A phenylalanine on an exposed strand marks this site on a Pseudomonadota thioesterase, offering both a backbone to pair with and a ring to pack against. The binder is a 65-residue minibinder. Every structure and binding effect described here is computed, not measured.

Target: MLFERKKLIRFHHCDPAGIVFYPQYLVLCNELVEDWFDEGLGVNFFKLHSEMHHGVPMRHLEADFLAPSVHGDELTFTLGVDRLGGSSMRLAISAEKDGKVRFKALQTVVWADLEGTPRAVQIDDEWRERFSRYLIAQKD

Starting binder: GSSYDVEKLIIDVIYPPGAFLDFSKVIRYVIEAAFESAKDPDEKENIYRYKLDNGTEIEITIKRR

Modelled complex:
Amino acid sequence: MLFERKKLIRFHHCDPAGIVFYPQYLVLCNELVEDWFDEGLGVNFFKLHSEMHHGVPMRHLEADFLAPSVHGDELTFTLGVDRLGGSSMRLAISAEKDGKVRFKALQTVVWADLEGTPRAVQIDDEWRERFSRYLIAQKD
Amino acid sequence: GSSYDVEKLIIDVIYPPGAFLDFSKVIRYVIEAAFESAKDPDEKENIYRYKLDNGTEIEITIKRR
């Protein structure tokens, strides 16, 4: 399945001409990933980090800026798992309005144990099942 | 250029061997680096280094087209 949230473009996202300043999409993506964990996967970032001592640090991002967004736009953001690896996953994120894609990203994150010396760890069966619910390739 | 002129952004985070750092600080540094790179529209590749609480550094490479 895909995780979906509507996000309102606010004044502070925009340059003086009212057009979204492109690095702001990274802030919106981070918010979407946090919401995905909380409302899609059932474990918010506070619990993930502070109680489970795990995290999903970014390693790589490719973003395409396809059309401008302006103050007052309500964008539909979607997130799916494009690839699920042993200790990493690639998230496909897009933002659109009125059938026009404004932004796309492929974000690679690592499944990390944050206790002691932080390190990449294998995604266990429980979390693999959670992430797999959003795996795009398995929708065939 | 303006925020509209950038078509593609590529970001790599290079972690020191054996360490993934405080996750909340890494994402903040990535976002900070992206905002800093946008101030210099003529540079197509930038490298940023951030010193962490334990004294080690992460390197963030930002490429634009």

Binder residues 7 to 13 pair with the target strand running from R59 to that phenylalanine, F65. Binder F20 lies by target P57 and P118, and the binder's first helix covers the target surface from F21 to N30.

F to L at position 23, with F to A at position 35, is predicted to leave the binder about as able to bind. In the helix, F23 touches target F45, H49, V56 and P57, while leucine keeps only V56. F35 touches target F21, P23 and Q24, while alanine keeps only F21. Neither ring appears essential, and the parent sequence stays.

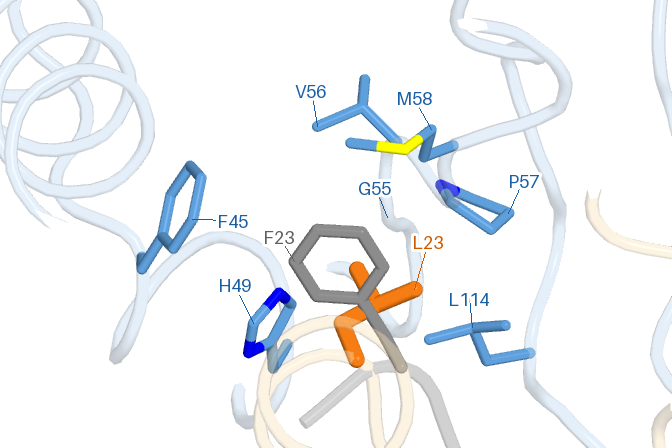
F to L at position 23 near target F45, H49, V56 and P57, with the old side chain gray, the new one orange and target residues blue. Throughout, dashed lines are the polar contacts of just the one model drawn; the discussion ignores those that don't recur across predictions.

L to Y at position 21 probably does little for predicted affinity. The loop leucine only grazes target L114 and P118, and tyrosine adds just a brush with P57.

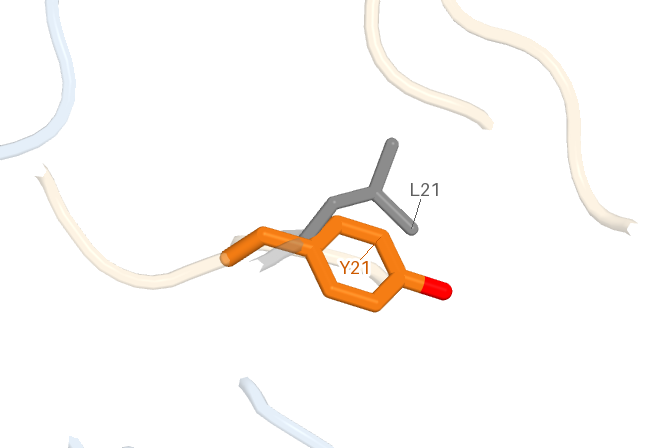
L to Y at position 21, with no target residue near enough to draw.

F to K at position 35 is predicted to preserve affinity. Lysine keeps target P23 but gives up F21 and Q24. Tolerance of a charge suggests this helix position is partly exposed.

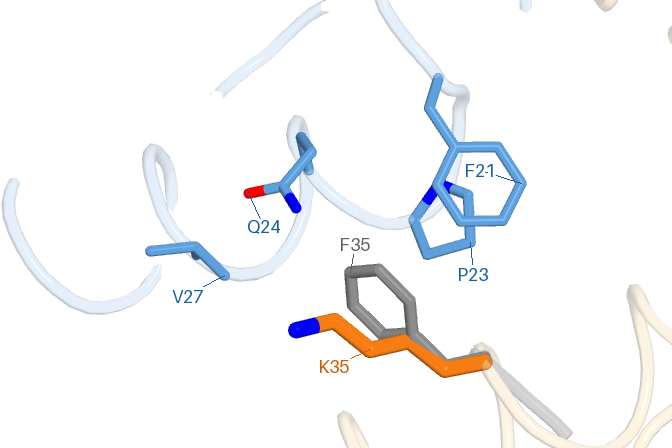
F to K at position 35 beside target F21, P23, Q24 and V27.

With I to V at position 27, modelled affinity holds. Both side chains rest against target N30 from the helix, so the extra carbon seems dispensable.

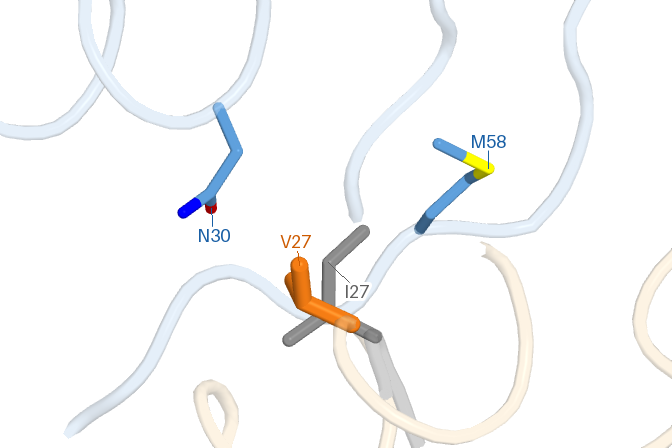
I to V at position 27 beside target N30 and M58.

E to I at position 7, with L to R at position 9, is expected to leave the binder less able to bind. In the parent sequence, these strand residues make backbone hydrogen bonds to target F65 and A63, and L9 packs against target Y22, L26 and F65. All of that disappears as the pose shifts, along with binder V6's packing and the salt bridge from binder K8 to target D64. A charge in a hydrophobic patch is a plausible cause, but neither substitution is tested alone, and neither is kept.

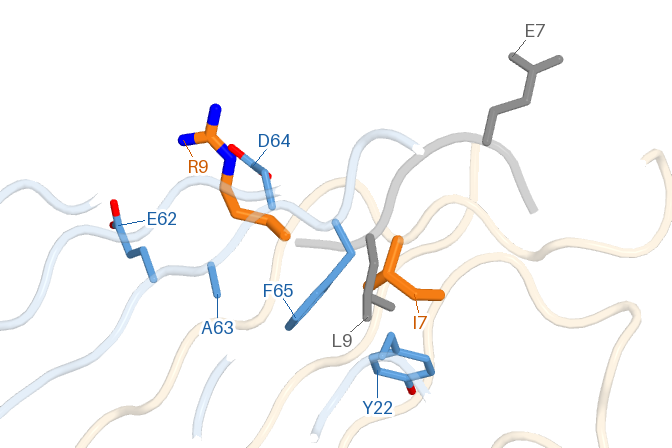
L to R at position 9 and E to I at position 7 near target Y22, A63, D64 and F65, with the old binder overlaid on the new pose.

I to L at position 11 looks neutral for predicted affinity. This strand residue keeps its backbone pairing with target L61, but loses its packing there and its backbone hydrogen bond to target H60.

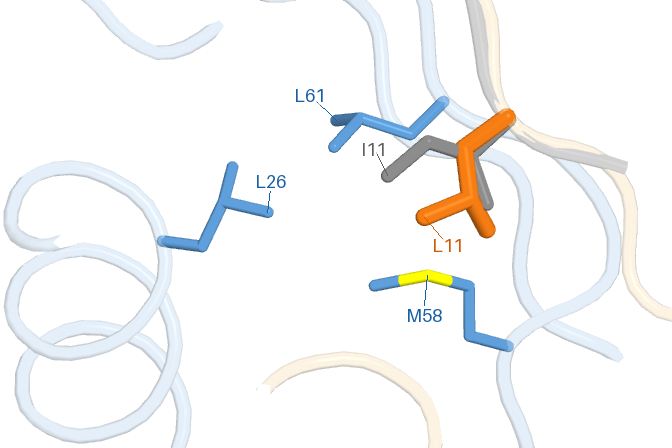
I to L at position 11 beside target L26, M58 and L61.

Y to A at position 4, with F to L at position 20, is predicted to maintain affinity. Alanine gives up the tyrosine's packing on target A67 and P68. In its loop, F20 reaches target P57, V110, P118, R119 and A120, and leucine retains P57, P118 and R119.

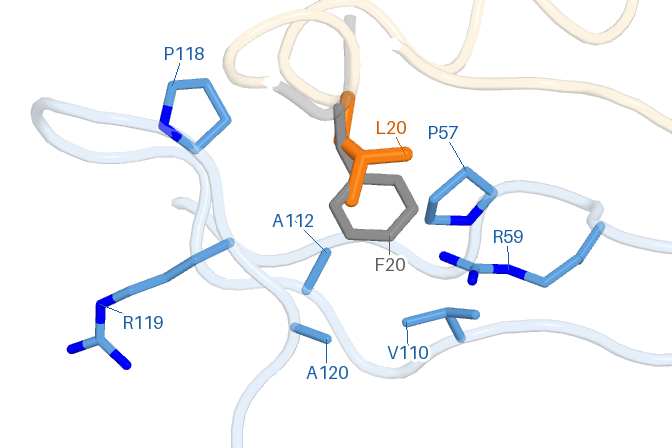
F to L at position 20 among target P57, V110, P118, R119 and A120.

With F to V at position 20, computed affinity is again about the same. Valine holds only target P118, but binder L21 now packs there too and binder F23 reaches target L114, which may compensate. The starting design remains the parent sequence.

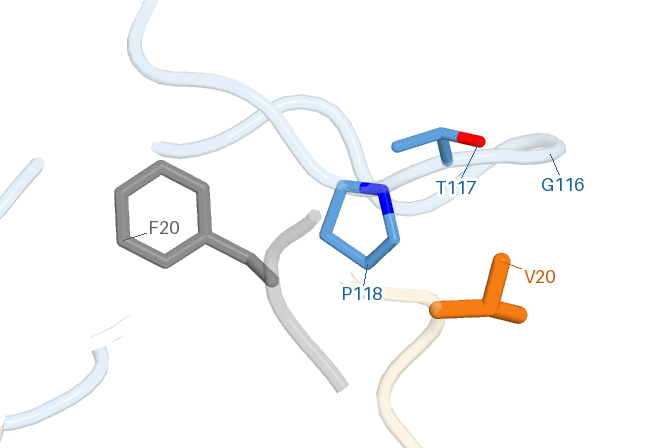
F to V at position 20 near target G116, T117 and P118, with the old binder overlaid on the new pose.

I to V at position 11, with A to V at position 19, is expected to make the binder better able to bind. V11 keeps the isoleucine's interactions with target H60 and L61 and adds packing on M58. Loop position 19 only skims target P118 before and after. Elsewhere, binder K8 gains a salt bridge to target E62, and binder F20 reaches target A112. Valine suits a strand, but the gain cannot be assigned to either substitution. Both enter the parent sequence.

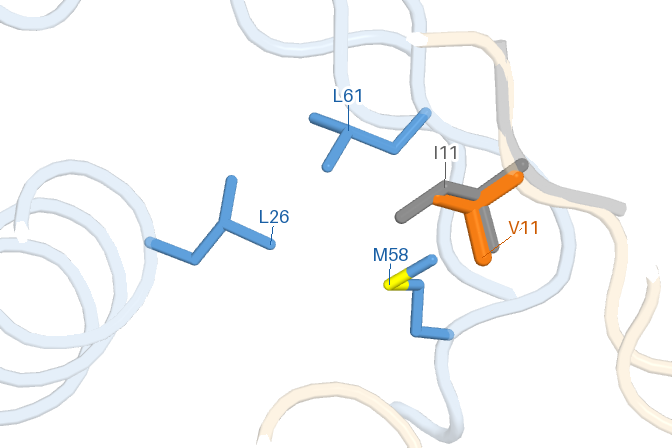
I to V at position 11 beside target L26, M58 and L61.

I to V at position 31 has little predicted effect on affinity. The smaller helix residue still packs against target L26 and V27, so it seems large enough for that hydrophobic surface.

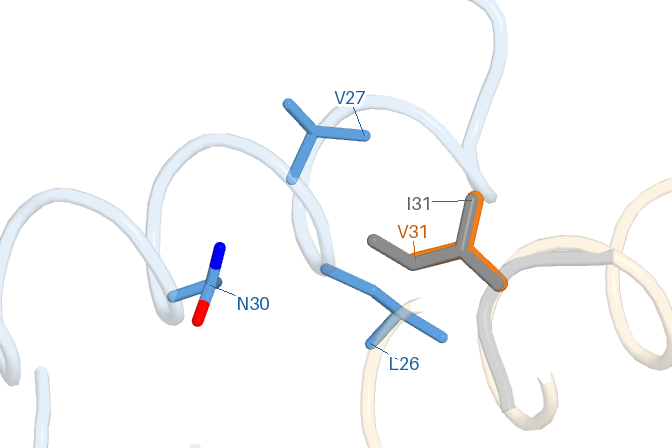
I to V at position 31 beside target L26, V27 and N30.

V to D at position 6, with F to L at position 20, is predicted to reduce affinity. V6, just before the strand, packs against target Y22 and F65, whereas aspartate finds no stable partner. L20 keeps target P57, P118 and R119 but loses V110, A112 and A120. Since leucine was tolerated earlier, the likelier cause is a carboxylate facing aromatic rings, though this variant does not isolate it. The parent sequence stays.

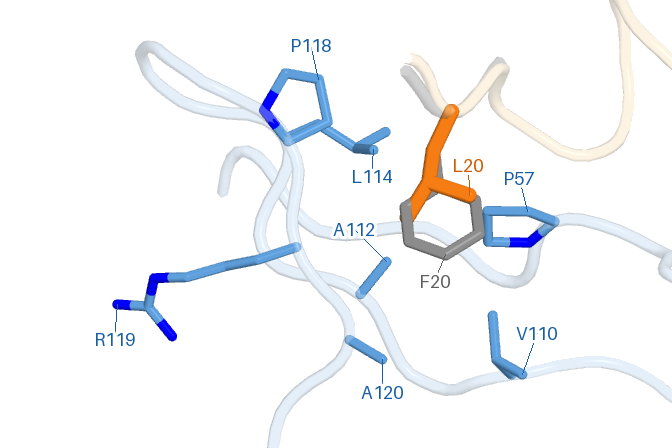
F to L at position 20 among target P57, V110, A112, P118 and R119.

With F to L at position 20 and D to S at position 22, modelled affinity is maintained. Leucine now packs only on target P118 and R119, while loop position 22 touches target H49 with either side chain. This adds to the suspicion that aspartate at position 6 caused the previous loss.

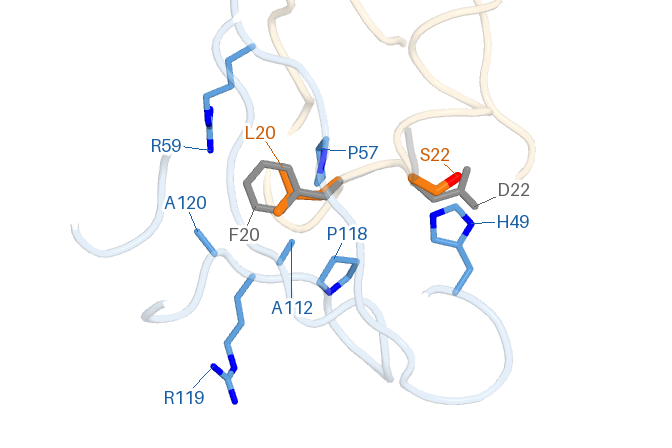
F to L at position 20 and D to S at position 22 near target H49, P57, P118 and R119.

I to L at position 27 is expected to leave binding about as it was. Both isomers pack against target N30 and M58, so the branching seems to matter little here.

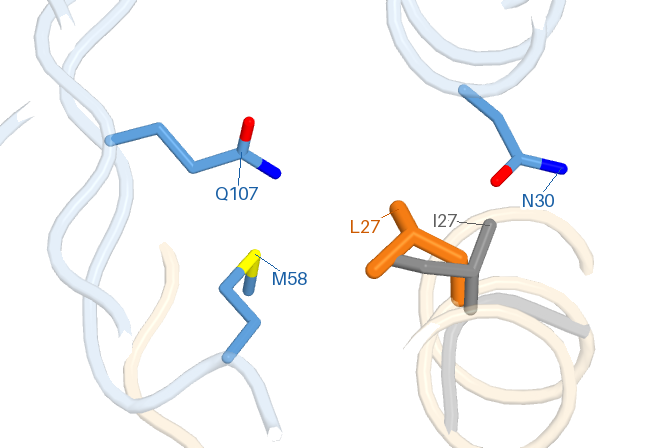
I to L at position 27 beside target N30, M58 and Q107.

F to N at position 20 brings a large predicted loss of affinity. Asparagine keeps target P118 but loses P57, V110, A112, R119 and A120. A polar amide probably suits this largely nonpolar pocket poorly. Lost packing alone is not the answer, since valine made as little on the earlier parent sequence.

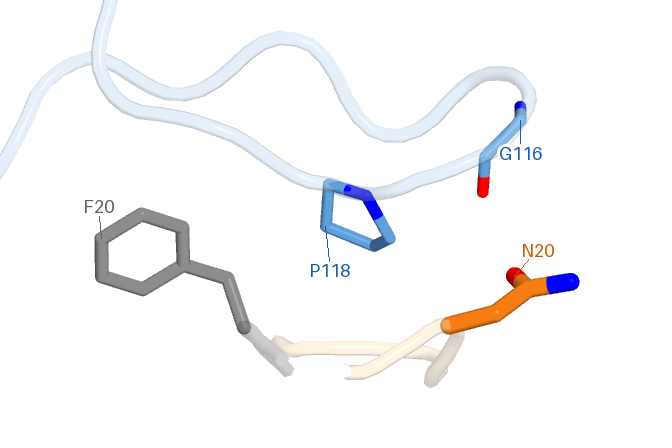
F to N at position 20 near target G116 and P118, with the old binder overlaid on the new pose.

F to I at position 20 is also predicted to reduce affinity sharply. Isoleucine packs on target P57, P118 and R119, just as a tolerated leucine did, so the contacts do not explain the result. Nor is branching a clear answer, given valine, although that was tried in a different background. F20 stays.

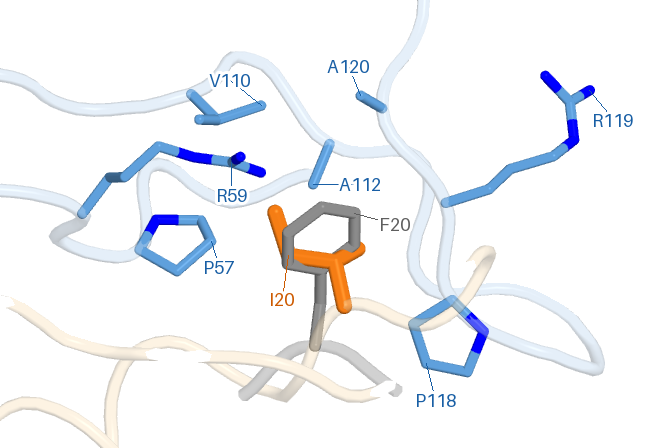
F to I at position 20 among target P57, V110, A112, P118 and R119.

With D to P at position 53, computed affinity increases. Neither residue makes lasting contact with the target from this loop. Elsewhere, binder S3 gains a hydrogen bond to target D15, and binder Y4 and I10 pack on target A67 and E62, respectively. The salt bridge to target E62, the hydrogen bond from binder V11 to target H60 and binder Y15's packing on target P57 are lost. Proline may stiffen the loop and act indirectly, but the contacts do not establish that. The substitution is kept.

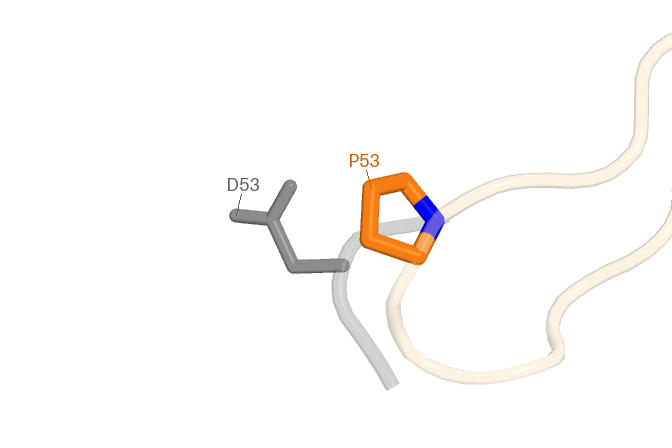
D to P at position 53, with the old binder overlaid on the new pose and no target residue near enough to draw.

The best design overall carries V11, V19 and P53. It is predicted to bind far better than the start, with a confidently modelled interface.

Final binder: GSSYDVEKLIVDVIYPPGVFLDFSKVIRYVIEAAFESAKDPDEKENIYRYKLPNGTEIEITIKRR

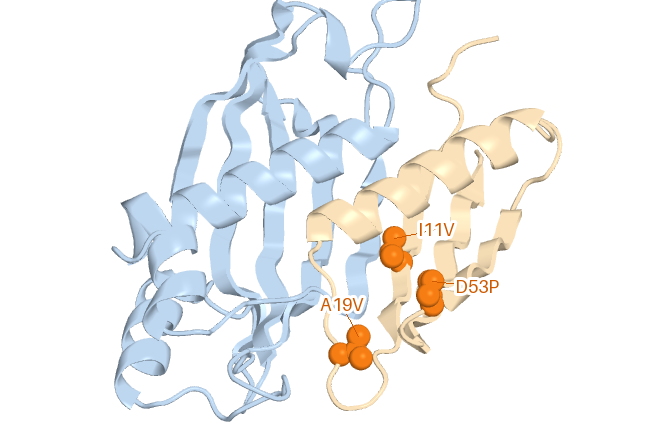
The final complex, with the target pale blue, the binder pale orange and the substituted side chains as orange spheres.

For this target, the predictions favor a binder strand paired with target R59, L61, A63 and F65. They favor hydrophobic side chains at binder positions 6 and 9, against target Y22, L26 and F65, and valine at position 11, against target M58 and L61, though that valine was only tested alongside V19. Binder K8 and D12 supply polar partners for target D64 and H60.

Phenylalanine is the safest predicted choice at position 20, between target P57 and P118, with leucine tolerated. Helix positions 23, 27, 31 and 35 accept smaller nonpolar residues, and proline is favored at position 53, away from the interface. The predictions argue against asparagine or isoleucine at position 20 and, less certainly because those substitutions came in pairs, against charges at positions 6 and 9.